User: What chemical problem does this site on the bacterial endoribonuclease YbeY pose for a binder?

Expert: It mixes aliphatic and aromatic side chains with acidic groups and exposed loop backbone. A binder has to cover the greasy parts while compensating any polar group it shields from water.

User: Here are the sequences, the binder being a helical miniprotein of 86 residues.

Target: MARVQIKNQQKMPIDRPLLRRTVNLILANALGSQKTEVSLLLLDDSGITALNGQYRGKPRPTDVLSFPLYTAEELTGMQPEVLGDVVISVETAARQAERAGCALWEEISRLLIHGILHLLGFDHENNAAGARAMRARERRILAALLEDERIAGAMLS

Starting binder: MDLRERVADLAAEIFREFYRMMESPDLDVSESFSLANRFEREAEELLKEVKAAGNRELREEVRALFRFVRRVRRYALILLLFQQRR

Structure prediction before any mutation:
């Protein structure tokens, strides 16, 4: 069954079955299990700006926020029932995809990977080695998504 | 201030906030979410300090507190999101 709880509070069309498939494949590659649940919230810019202001004290648009339940140390040797929450502004993702000349699904997939790796305790802000490790992991997971025909079709369109 | 005392004080604040969230019909959810985010940051810093001090027993207590703090923040986040659905 689905391992992602989706709450959609924005109006751009989104393929929910494909979103579930994408998140499940990310979790399988990042954590080795599809039994762990992630909460995914889809907002517009206004919604995520409000959360970012309350979370980081800097009320400005952002593309993704992550709210982990565990540290990386705690995750060693365990399979949590729920990993945490990832929040994405679909509006911002769409603008970023347009600027980059890529499909919306490629940008959403990149944000999902980034957000989920933060839930797993990857941290790119505190040291260069951590940032390199996180980028390397993101690249490997993105490559795994491209091996799935449905996801790759959406990402490459 | 003694690290053990700081841990106890933070725990008391967090439990008080969680109790208030459960009991109050007029809870300011936005302020509760902001306070929970502060608690998460404080618990994270305390965990770093306790690890640096090498007190294994206190470290385990703070780890349990840190996990609880993140669950409280998630509860506050959920409440805030229901408010914004209007």

How are mutations judged?

Expert: All structures and effects here are computed, not measured, and come from comparing predicted interfaces. Each design is built on and compared with the reference, the best so far, which is initially the starting binder.

User: What does N37T+L77Y+L81H do?

Expert: It is predicted to bind worse. In the reference, binder N37 rests on target Y55, L77 on target L51, F67 and D85, and L81 on target L41. The variant has no reliable placement, perhaps because polar rings suit this largely greasy patch less than leucines do.

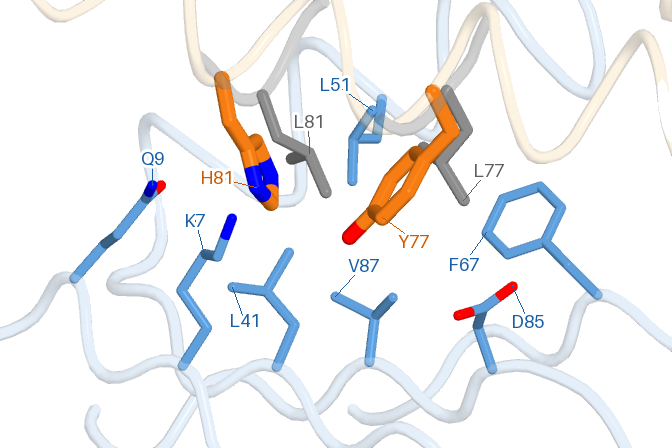
Binder L81H and L77Y, overlaid on the reference pose near target L41, L51 and F67, with old side chains gray, new ones orange and target residues blue. Only one of the repeated predictions is pictured each time, with dashes for its possible hydrogen bonds; the text follows the consensus of the predictions, so the two can differ.

User: And S30E+R73K+L80V+R85S?

Expert: Predicted affinity falls, and the docking becomes uncertain. Binder S30 originally hydrogen-bonds to target Q54, while R73 lies against target F67 and bonds to the backbone of P68. Lysine keeps the charge but lacks arginine's flat guanidinium group, one possible cause among several.

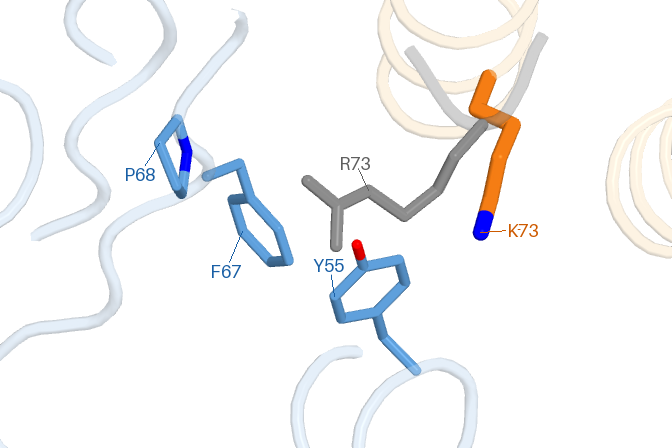
Binder R73K beside target Y55, F67 and P68.

User: How about F33Y+R67Y+R73F+L77F?

Expert: This design underperforms in silico, with no dependable binding mode. Binder F33 normally nestles among target L51, Y55 and F67, and binder R67 pairs with target E74. Aromatic replacements cannot keep that salt bridge or the side-chain bond from binder R73, and may crowd the surface.

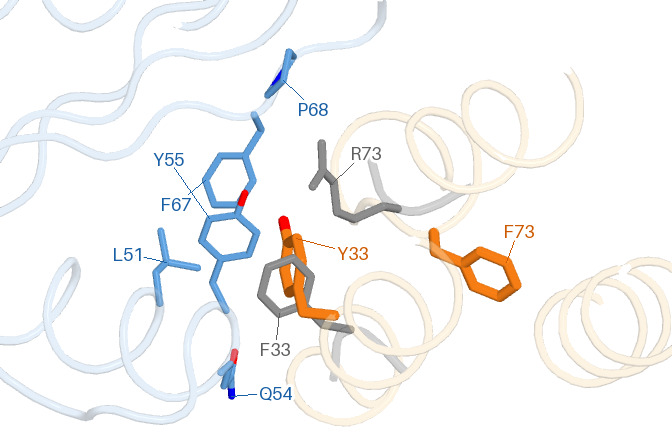
Binder F33Y and R73F, overlaid on the reference pose near target L51, Y55, F67 and P68.

User: What follows from A12G+V50A+L80V+L81I?

Expert: A predicted loss, without a trustworthy pose. Binder A12 and V50 have no lasting target contact, L80 only grazes the target, and L81 touches target L41 and Q9. Glycine and beta-branched residues may weaken the helices, but the contacts leave the cause open.

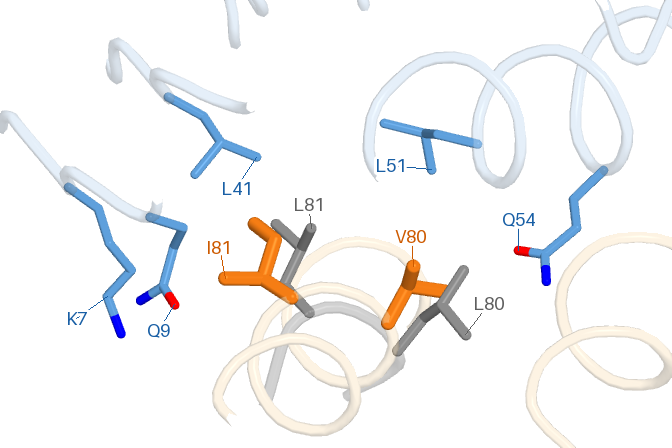
Binder L81I and L80V near target Q9, L41, L51 and Q54.

User: What about R73A alone?

Expert: It is predicted to diminish binding, and the binder no longer settles in a clear position. Alanine can neither reach across target F67 nor donate a side-chain hydrogen bond to the P68 backbone. This single mutation shows that the arginine matters in the model.

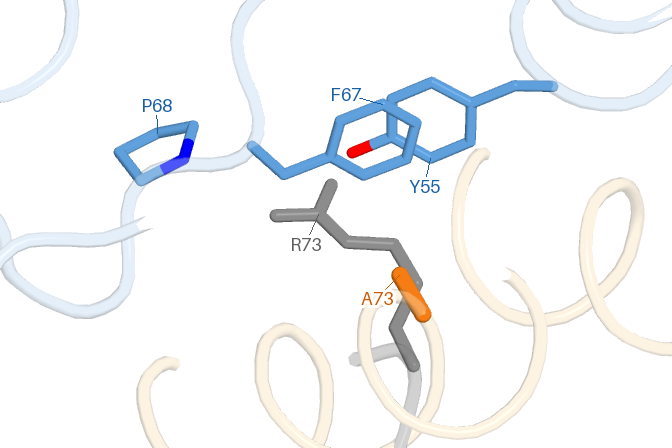
Binder R73A beside target Y55, F67 and P68.

User: And R70M?

Expert: Predicted affinity drops, leaving the placement unresolved. Binder R70 lies along target P68 and L69 and hydrogen-bonds to the backbone of Y70. Methionine offers a long flexible chain but no donor, which suggests that packing alone is insufficient here.

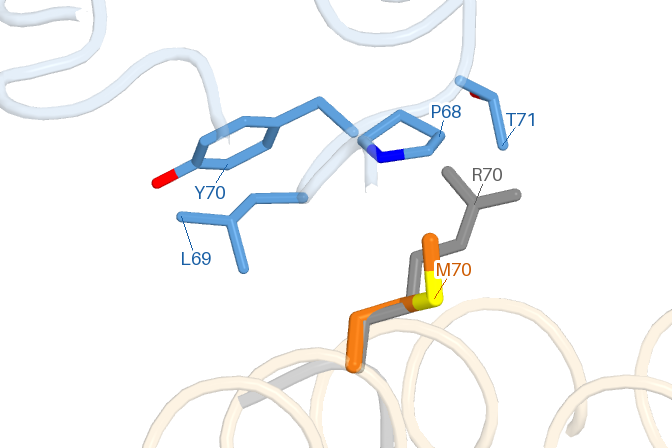
Binder R70M beside target P68, L69, Y70 and T71.

User: How does R73Q+L80I+F82I fare?

Expert: It is predicted to bind worse, and no convincing complex emerges. Binder L80 and F82 are peripheral, so R73 is the likeliest source. Glutamine can donate hydrogen bonds, but is uncharged and may be too short to span target F67 and P68.

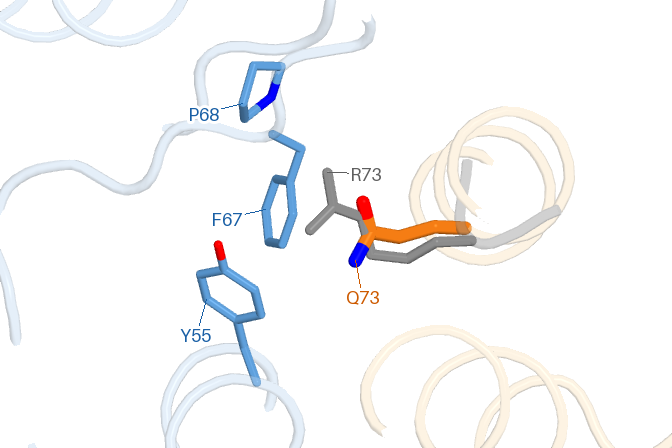
Binder R73Q, overlaid on the reference pose near target Y55, F67 and P68.

User: What does K51M+I78Y+L80V do?

Expert: It brings a large predicted gain and becomes the reference. Binder I78 had no steady partner, whereas Y78 packs on target D85 and hydrogen-bonds to it and to target S39. Binder V80 now sits against target L51, and binder N37 gains a bond to the target Y55 backbone. Binder M51 gives up the salt bridge to target E73, and the bond from binder S30 to target Q54 also goes. Tyrosine's reach and hydroxyl plausibly help, though no mutation is isolated.

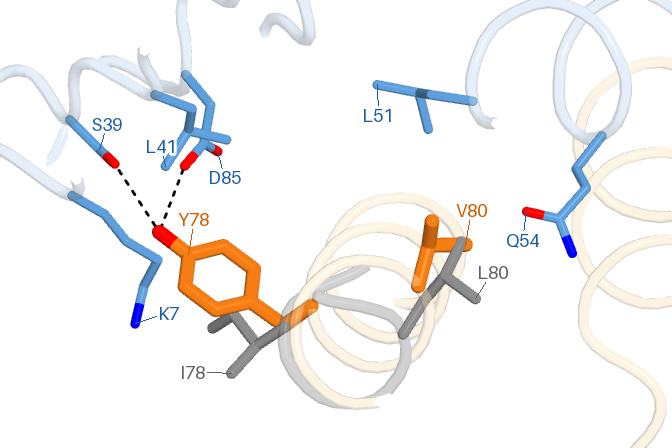
Binder I78Y and L80V near target S39, L51 and D85.

User: From there, what about S30E+F33R+Q84K+R85F?

Expert: Predicted affinity falls sharply, and the pose is unreliable. Binder F33 covers target L51, Q54, Y55 and F67, where arginine would bring charge into mostly nonpolar surroundings. Replacing binder Q84 may also cost its hydrogen bond to the target G47 backbone.

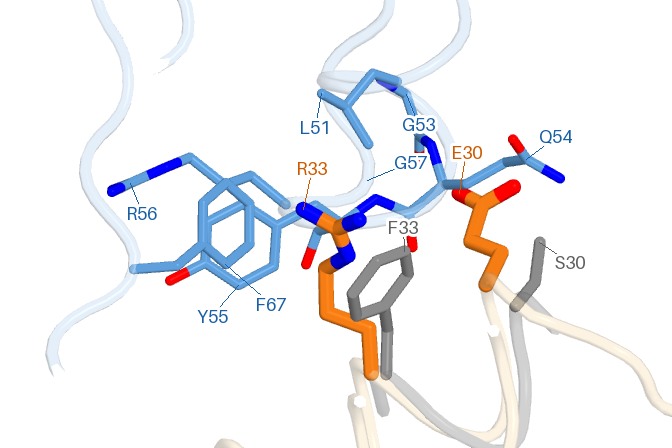
Binder F33R and S30E, overlaid on the reference pose near target L51, Q54, Y55 and F67.

User: And F33M+R70F+R74K+V80I?

Expert: This is predicted to bind far worse, with its docking in doubt. The binder loses the F33 ring and the R70 donor for the target Y70 backbone. Binder R74 forms a salt bridge with target D85, a geometry lysine may not reproduce.

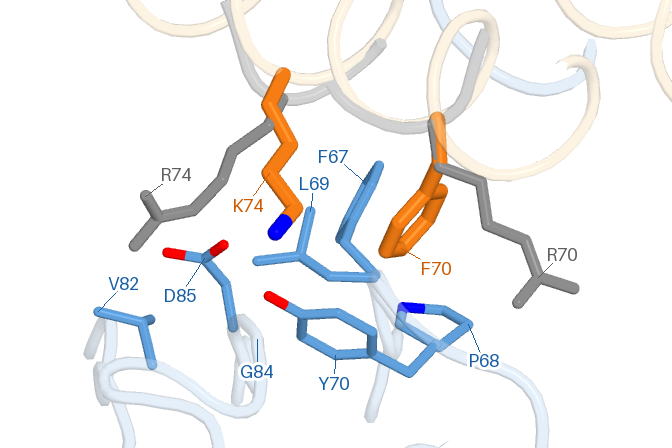
Binder R70F and R74K, overlaid on the reference pose near target P68, L69, Y70 and D85.

User: What comes of N37L+R67H+L77F?

Expert: A large predicted loss, with no well-defined complex. Leucine cannot make binder N37's side-chain bond to the target Y55 backbone, and mostly neutral histidine is a poor partner for target E74. Phenylalanine may also overfill binder L77's place among target L41, L51, F67 and D85.

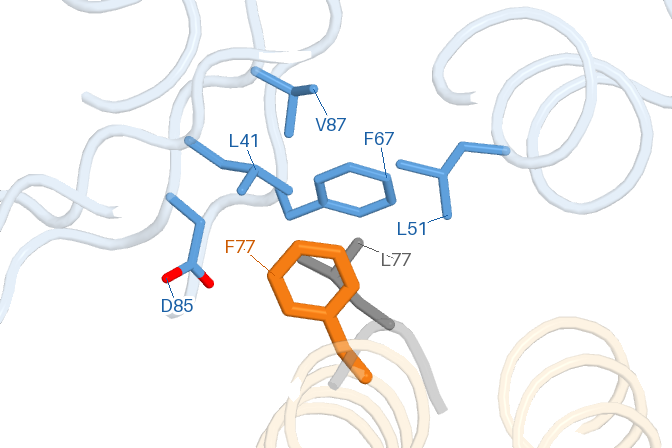
Binder L77F among target L41, L51, F67 and D85.

User: How about R70W+R71I+Q84S+R85L?

Expert: It underperforms in silico. Binder W70 spreads across target P68, L69, Y70 and T71, but the bond to the Y70 backbone disappears. Binder I71 loses arginine's bond to target Y70, S84 lets go of target G47, and L85 finds no steady partner. Broader packing apparently does not repay the missing hydrogen bonds.

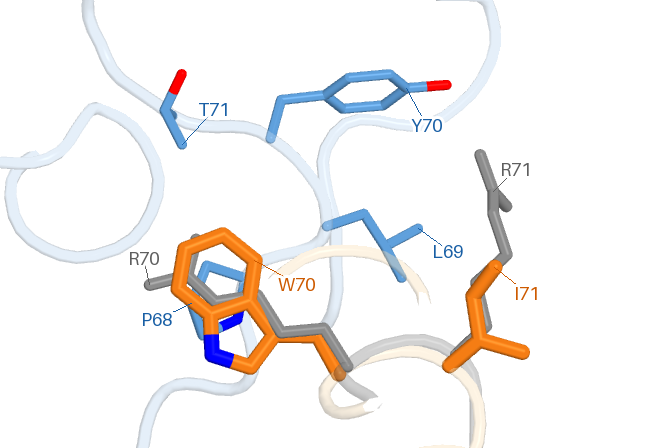
Binder R70W and R71I beside target P68, L69, Y70 and T71.

User: And N37D+R74K+L77V?

Expert: Predicted binding weakens greatly, and the position cannot be trusted. Aspartate lacks binder N37's amide donor, lysine alters the pairing with target D85, and valine may underfill the space beside target L51 and F67. Their shares cannot be separated.

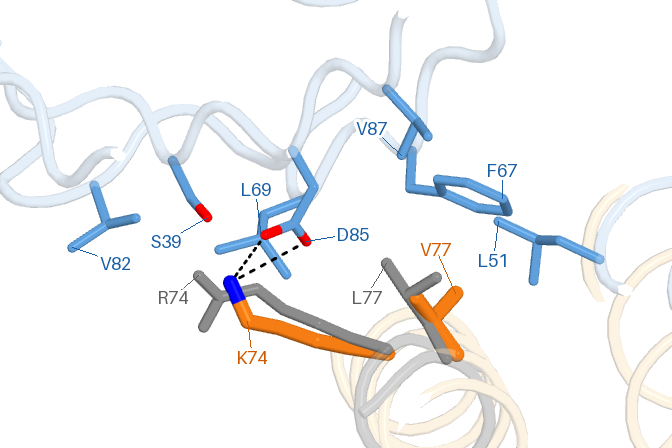
Binder R74K and L77V near target L51, F67, L69 and D85.

User: What does R63F do?

Expert: It is predicted to boost binding greatly and becomes the reference. Binder R63 formed a salt bridge with target E73, whereas F63 packs against target E73 and E74. Binder L47 also meets target E73, although binder F33 loses touch with target F67. A ring lying on the glutamates' carbon stems may be worth more than an ion pair competing with water.

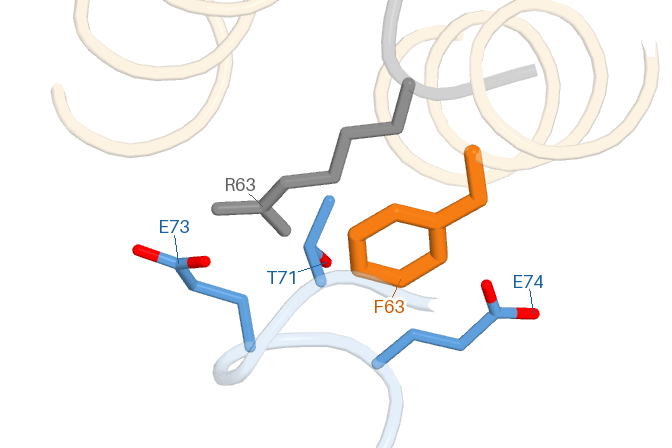
Binder R63F beside target T71, E73 and E74.

User: And F63Y+R70L+R74Q?

Expert: It underperforms heavily in silico and lacks a credible pose. Leucine removes the donor for the target Y70 backbone, and glutamine removes the charge facing target D85. With both arginines gone, the effect of the hydroxyl on binder Y63 cannot be judged.

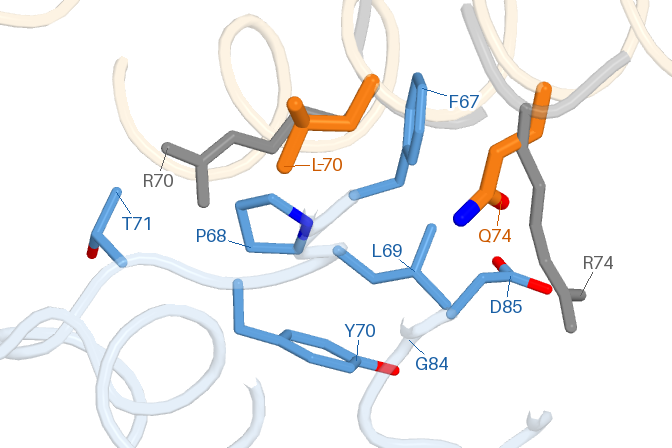
Binder R74Q and R70L, overlaid on the reference pose near target P68, L69, Y70 and D85.

User: What about S30A+E40D+Q83R+R85A?

Expert: Predicted affinity rises, making this the reference. Binder A85 just brushes target Q9 and removes a positive charge near target K7, possibly easing repulsion. Binder A30 only skims target Q54, as serine did, and D40 and R83 have no steady target contact. Elsewhere, binder V29 meets target Q54, F33 regains target F67, and R73 bonds to the target P68 backbone. No single mutation can be credited.

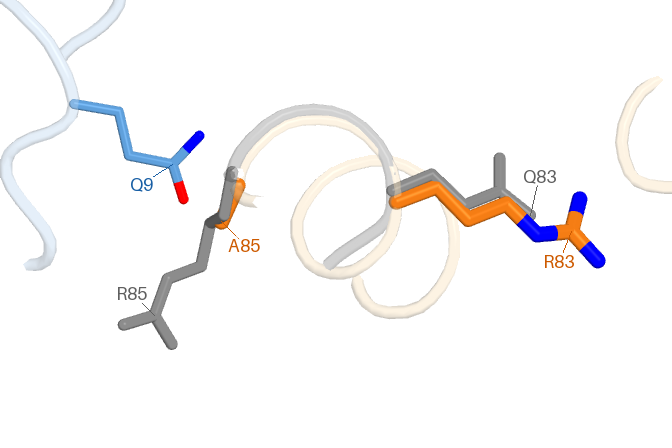
Binder R85A and Q83R, shown with target Q9.

User: Which design is best overall?

Expert: The one carrying S30A+E40D+K51M+R63F+I78Y+L80V+Q83R+R85A, which is predicted to bind far better than the start, with a confidently modelled interface.

Final binder: MDLRERVADLAAEIFREFYRMMESPDLDVAESFSLANRFDREAEELLKEVMAAGNRELREEVFALFRFVRRVRRYALYLVLFRQAR

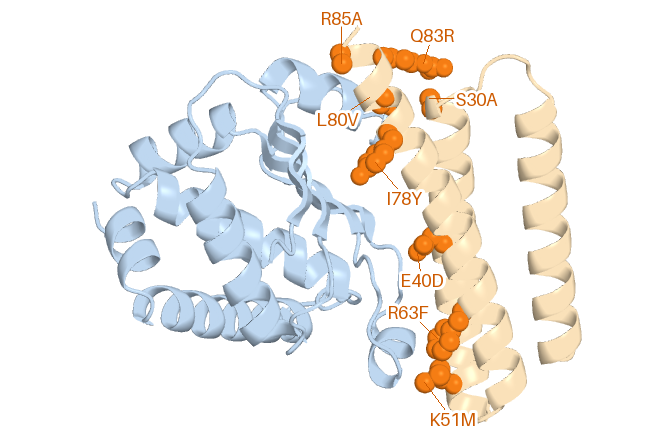
The final complex, with the target pale blue, the binder pale orange and side chains that differ from the start as orange spheres.

User: So what does this target want from a binder?

Expert: The predictions favor a nonpolar center surrounded by well-placed hydrogen bonds. Binder F33, L77, V80 and L81 together cover target L41, L43, L51, Y55 and F67. Binder R70 and R73 combine packing with bonds to the target's loop backbone, and F63 lies on target E73 and E74. These last three positions have the firmest support, from single mutations.

Grouped mutations suggest keeping binder R74 and Y78 at target D85, R67 at target E74, R71 at target Y70, and the amides N37 and Q84 at the backbone of target Y55 and G47.

The predictions argue against replacing the loop-binding arginines and, less directly, against resizing binder L77, putting charge at binder position 33, or leaving positive charge beside target K7.